# A nanobody against a HicB-like antitoxin domain

How can a binder cover a surface that mixes acidic side chains, exposed backbone and nonpolar patches, when every polar group it buries must give up water? That was the problem posed by the strands and neighboring helix of this site on a HicB-like antitoxin domain-containing protein from Rhodospirillales.

Target sequence: MQKTFPVVIETDEAGGYSAFFPDLPGCAGAGDTVEECYSDATQALVMHLAGMLEDGDPIPDATRLADVVVDDDVQVADLLLVTATVPGRKTRINTTLDSALLAAIDGVTTNRSAFLEDAALAELKRRNSAP

Starting nanobody (VHH): QVQLQESGGGLVQAGGSLRLSCAASGSDFSNGRMGWYRQAPGKQREFVAISVRSSTRYAGSVKGRFTISRDNAKNTVYLQMNSLEPEDTAVYYCNVFRLGSEYWGQGTQVTVSA

Computed backbone of the complex, before any changes:
């Protein structure tokens, strides 16, 4: 499924950035630039929503960007929308894979689509892990 | 090999205080999120507090009673819990997130007796 939430990007005294989602307490990002902070916040949103779905928690309605209230003592760098695609709704795609690879996959699973999805998630995590 | 080591839990009477610590190793989380969640028996895990760089956020139920802080030189986050109530009884989990990766501690029990 796809969900969009406002994020408040704050500057801090050290010249870095923090991102907080008004609708999702505990969902936050950080970075040395606004772009890094936004990217980190996007990844954080995906993980946060996935966890809520796994736990059976209802996902809140998003606050409209125009309705976001920010405390007076916060130094706002940006107020942006973040869209996350989260497992929980399936979208049909068409793709082509090596036939020998497909045979190997079918040899270890009875659900090809689930296997491919799990593999893609694992690879995304690997690319996002620092060391 | 990120590892989180929690400490500071225990039994305390209502109105008392505890300080939780969570030391991270294997990566530097100065630019990451460090925080605390808790889970009472039979309930869902809930957000308690988070520190992101110099900013903090708290659950409404703990504002004014709990204070999160961090020591980046020690790669450690703390949760000072004052004015504890029986409703604060839970397993408290340290949580860190950086660059798309999330890590959880094993949890430390906090029990607040009436």

All structures and outcomes came from comparing computed models, and none was measured. Numbering is sequential along each chain.

## CDR2 at the strands, CDR3 near the helix

The first mutant was Val52Trp; predicted target binding diminished greatly. In CDR2, Val52 had rested against target Ser18, Phe20 and Ala30, with its backbone hydrogen-bonded to Ser18. The mutant could not be placed reliably on the target, perhaps because an indole was too bulky for this space.

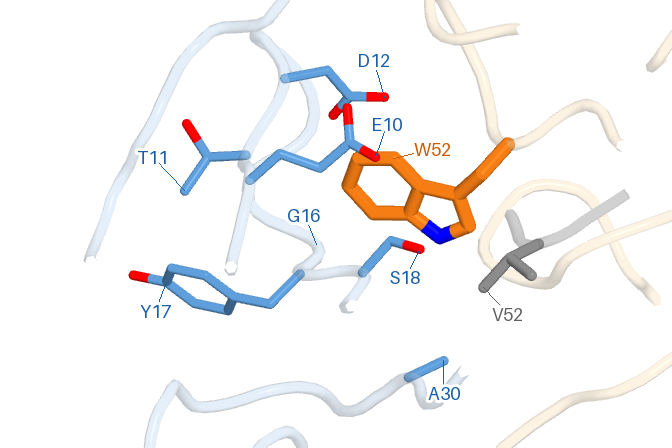
Val52Trp near target Ser18 and Ala30, with the old side chain gray, the new one orange and target residues blue. Here and below, any dashes link polar atoms that lie close in one sampled model; the description keeps to bonds found in a majority of the models.

For the Gly100Asp variant, predicted binding stayed about the same. This CDR3 position only grazed target Gln43, and aspartate added a glancing contact with target Met47. Contacts around CDR2 shifted too, but the new carboxylate found no partner.

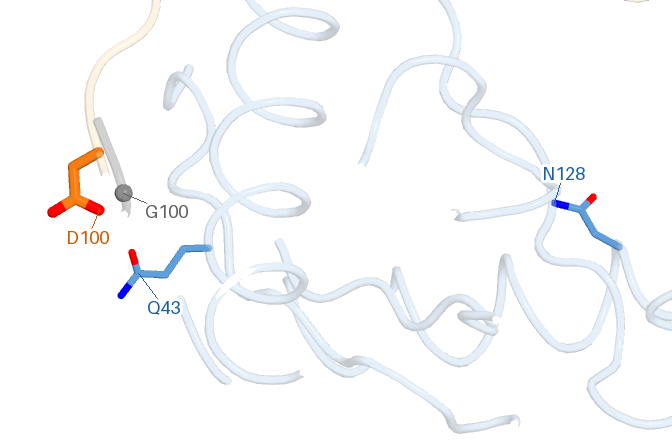
Gly100Asp beside target Gln43 and Asn128.

The binder carrying Ser101Asp roughly matched the starting design in modelled binding. Neither side chain at this CDR3 position touched the target consistently.

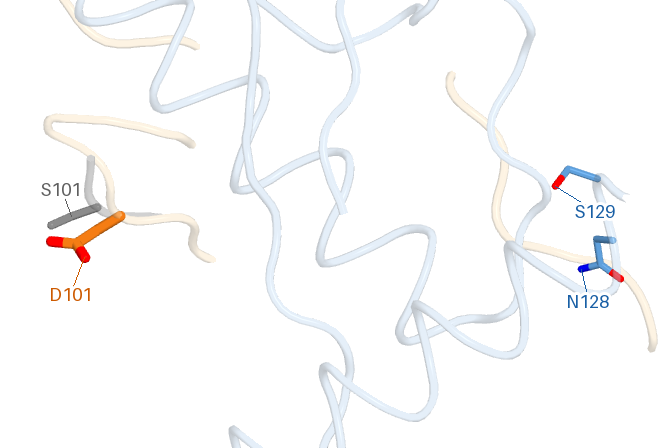
Ser101Asp with target Asn128 and Ser129.

Once Arg53Thr was in the sequence, expected affinity was far lower. Arg53, in CDR2, had formed salt bridges with target Asp12 and Asp32 while lying against Gly16 and Ala30. The mutant had no dependable binding arrangement, plausibly because short, neutral threonine supplied neither the reach nor the charge.

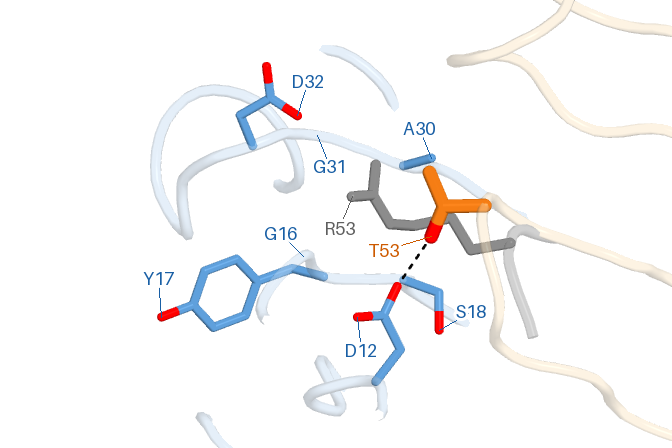
Arg53Thr among target Asp12, Gly16, Ala30 and Asp32.

In the predictions, Ser101Tyr appeared neutral. Even a large aromatic ring made no lasting target contact where serine had made none.

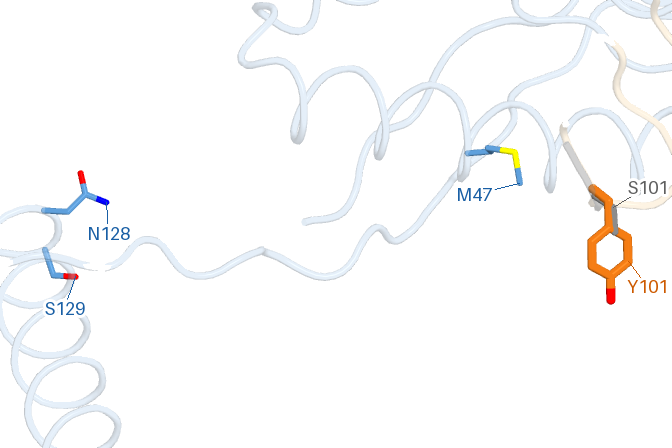
Ser101Tyr with target Met47, Asn128 and Ser129.

Judged against the starting design, still the best design so far, the Ser101Ala variant's predicted hold was neither firmer nor looser. Alanine also stayed out of steady contact. Indifference to charge, bulk and loss of the hydroxyl suggested that this side chain lay outside the working interface.

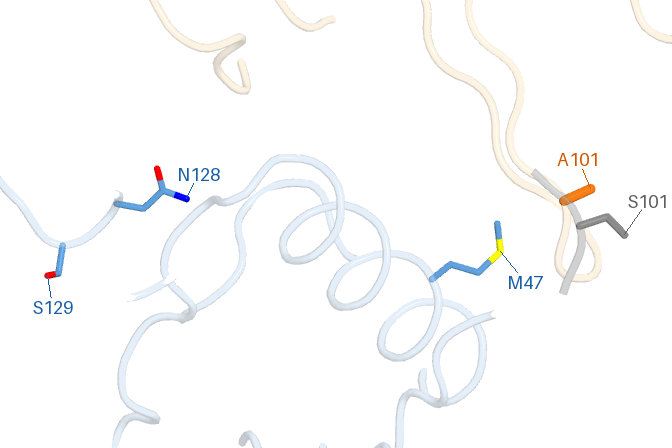
Ser101Ala with target Met47, Asn128 and Ser129.

## The acidic patch and the helix face

The next mutant was Ser55Arg; predicted target binding was enhanced. In CDR2, serine had hydrogen-bonded to target Glu10 and touched Phe20. Arginine made a salt bridge with Glu10 and lay across both Ser18 and Phe20, so its charged tip and long stem probably both helped. Nearby, binder Arg53 lost its salt bridge to target Asp12 but gained a hydrogen bond to the target's Gly15 backbone, while the backbone of binder Ser54 bonded to Asp12. The change was carried forward.

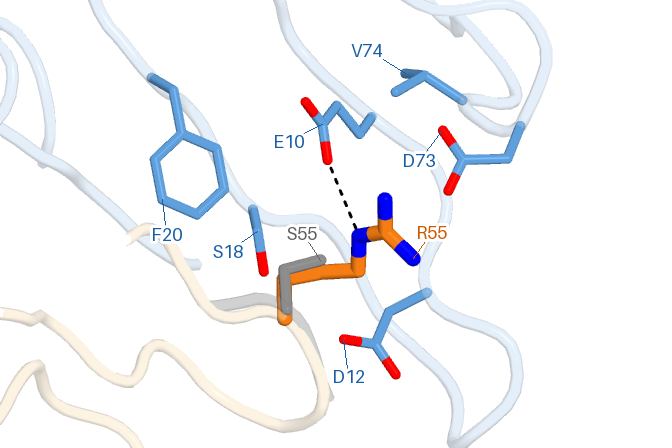
Ser55Arg among target Glu10, Asp12, Ser18 and Phe20.

For the Phe97Leu variant of this new design, predicted binding deteriorated. Phe97, in CDR3, had covered Gln43, Ala44 and Met47 on the target helix, whereas leucine reached only Met47. Binder Ile50 also lost contact with target Gly26. Being nonpolar was apparently insufficient without the ring's breadth.

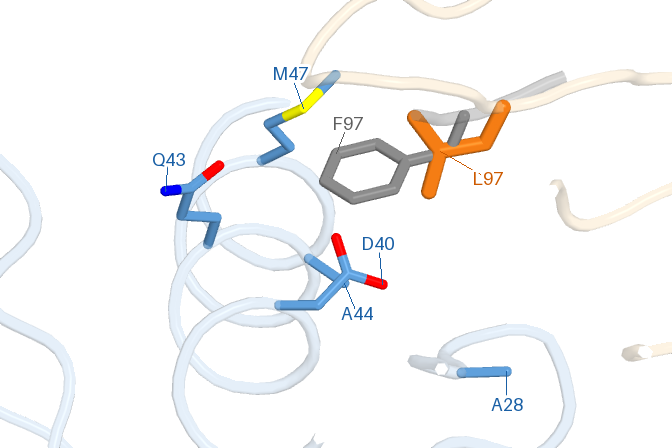
Phe97Leu facing target Gln43, Ala44 and Met47.

The binder carrying Arg53Ser fell far short of the best design so far in modelled binding. Serine hydrogen-bonded to target Asp12, but gave up arginine's salt bridge to Asp32 and its hydrogen bonds to the Gly15 and Gly31 backbone. Binder Val52 and Ser54 lost their backbone hydrogen bonds to the target too, suggesting that arginine helped seat the whole loop.

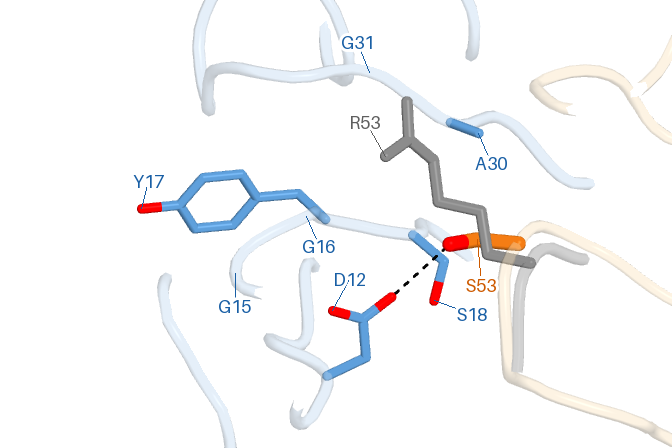
Arg53Ser near target Asp12, Gly15 and Gly31.

## CDR1 and its neighboring loops

Once Arg33Asn was in the sequence, expected affinity was higher. In the best design so far, this CDR1 arginine had hydrogen-bonded to the backbone of target Gly26. Asparagine instead bonded to the backbone of target Ala28 and nestled against that residue. A compact amide may have fitted the exposed strand more comfortably. The change was kept alongside Ser55Arg.

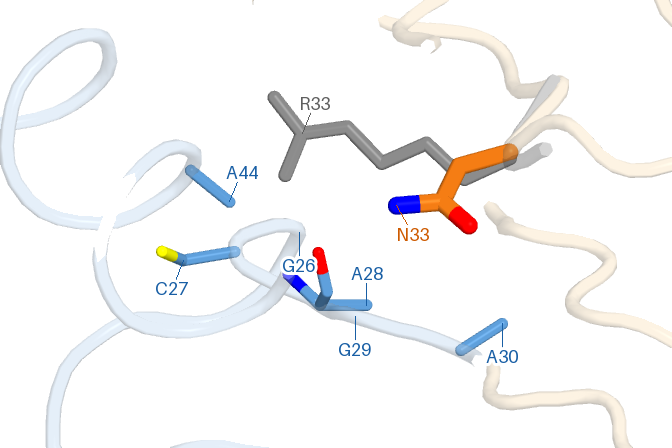
Arg33Asn beside target Gly26, Ala28 and Gly29.

In the predictions, Phe97Ile appeared to compromise binding. The ring's contacts with target Gln43, Ala44 and Met47 dwindled to a brush with Met47. Binder Gly100 lost its backbone hydrogen bond to target Gln43, and binder Asn33 its packing against target Ala28. A new salt bridge from binder Lys63 to target Asp71 evidently did not compensate.

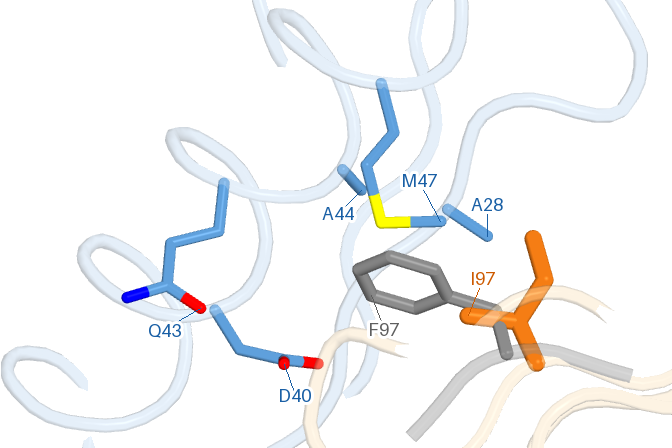
Phe97Ile facing target Ala28, Gln43, Ala44 and Met47.

Judged against the best design so far, the Arg53Val variant's predicted hold was looser. Arginine had paired with target Asp32 and leaned on Ala30 and Gly31; valine merely skimmed target Ser18 and Ala30. Lost charge and reach were again the likely cause, although the contacts did not explain why valine cost less than serine or threonine.

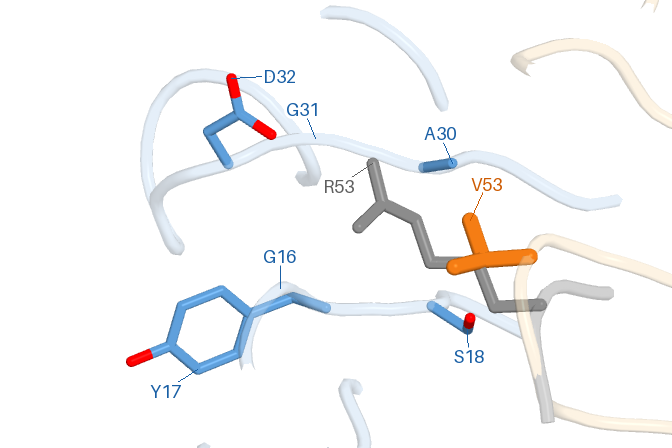
Arg53Val near target Ser18, Ala30, Gly31 and Asp32.

Another mutant was Phe97Pro; predicted target binding diminished. Proline left the helix uncovered and only grazed target Gly26. As with isoleucine, binder Asn33 lost its packing and binder Gly100 its hydrogen bond, so the ring may have supported contacts beyond its own.

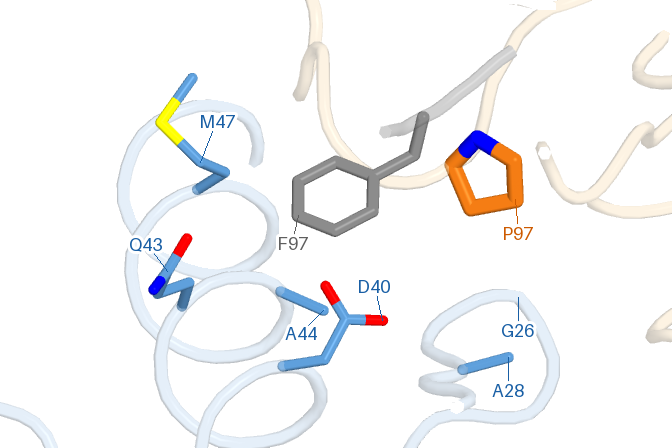
Phe97Pro with target Gly26, Gln43, Ala44 and Met47.

## CDR2 across the strand surface

For the Arg53Gly variant, predicted binding deteriorated sharply. Removing the side chain took away the partner for target Asp32 and the cover for Ala30 and Gly31, and the model settled on no convincing complex. This fitted the apparent need for a long, positive residue here.

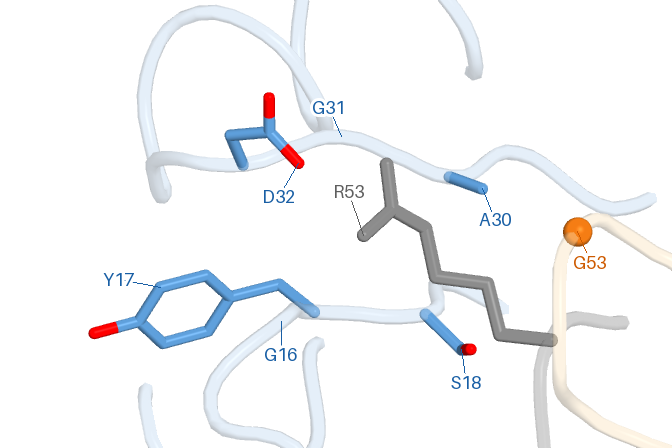
Arg53Gly near target Ala30, Gly31 and Asp32.

The binder carrying Val52Ser outperformed the best design so far in modelled binding. Serine retained valine's backbone hydrogen bond to target Ser18 and its contact with Phe20, while its hydroxyl added bonds to Ser18 and the backbone of target Gly29. In CDR1, binder Asn31 gained a hydrogen bond to target Asp32, and binder Asn33 traded its bond to target Ala28 for one to Asp40. Taken with the tryptophan result, this suggested a tight space lined with polar groups. The change was carried forward.

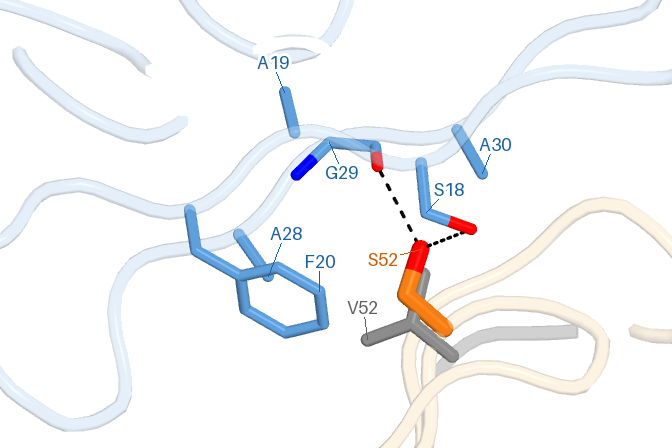
Val52Ser among target Ser18, Phe20 and Gly29.

Once Arg55Asn was in the sequence, expected affinity was much lower. Asparagine touched target Glu10 and hydrogen-bonded to Ser18, but lost arginine's salt bridge with Glu10 and its packing across Asp12, Ser18 and Phe20. As with the original serine, a short neutral side chain seemed a poorer match for this acidic patch.

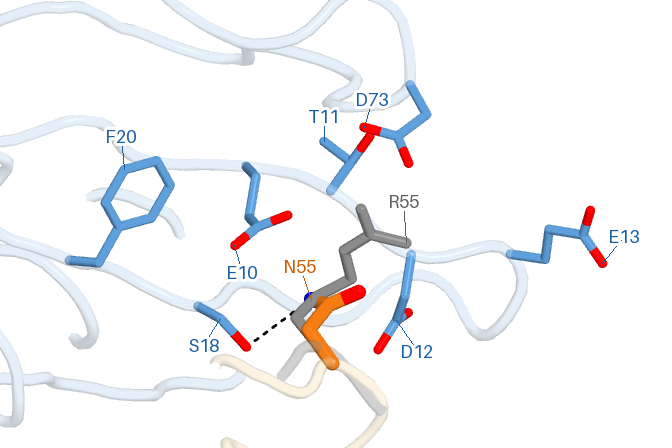
Arg55Asn among target Glu10, Asp12, Ser18 and Phe20.

## The whole interface

The best design overall combined Arg33Asn, Val52Ser and Ser55Arg. It was predicted to bind far better than the starting nanobody, although confidence in its modelled interface was only moderate.

Final sequence: QVQLQESGGGLVQAGGSLRLSCAASGSDFSNGNMGWYRQAPGKQREFVAISSRSRTRYAGSVKGRFTISRDNAKNTVYLQMNSLEPEDTAVYYCNVFRLGSEYWGQGTQVTVSA

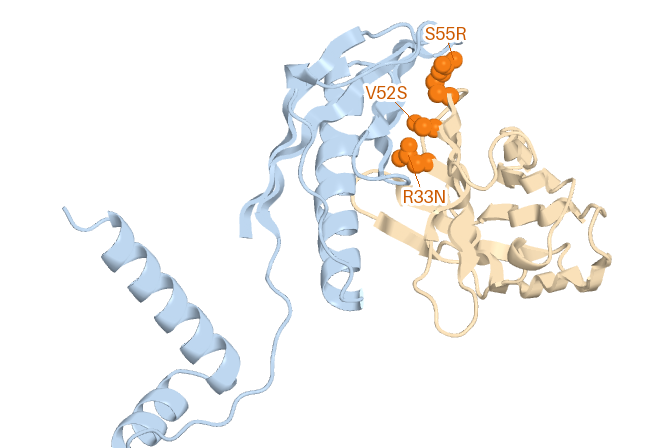
The final complex, with the target pale blue, the binder pale orange and the side chains changed from the start as orange spheres.

The predictions favored long, positive side chains facing the target's acidic groups: binder Arg53 for target Asp12 and Asp32, and binder Arg55 for target Glu10. Close to the strands, they favored compact hydrogen-bonding residues, serine at binder position 52 and asparagine at 33. Against target Gln43, Ala44 and Met47, they favored the broad ring of binder Phe97.

Other modelled contacts were never tested by a change. Binder Arg57 also paired with target Glu10, binder Phe47 covered target Pro25 and Gly26, and binder Ile50 lay against target Phe20.

The changes tried at binder positions 100 and 101 offered no predicted gain. The predictions argued against great bulk at 52, short neutral residues at 53 or 55, and smaller aliphatic residues in place of the ring at 97.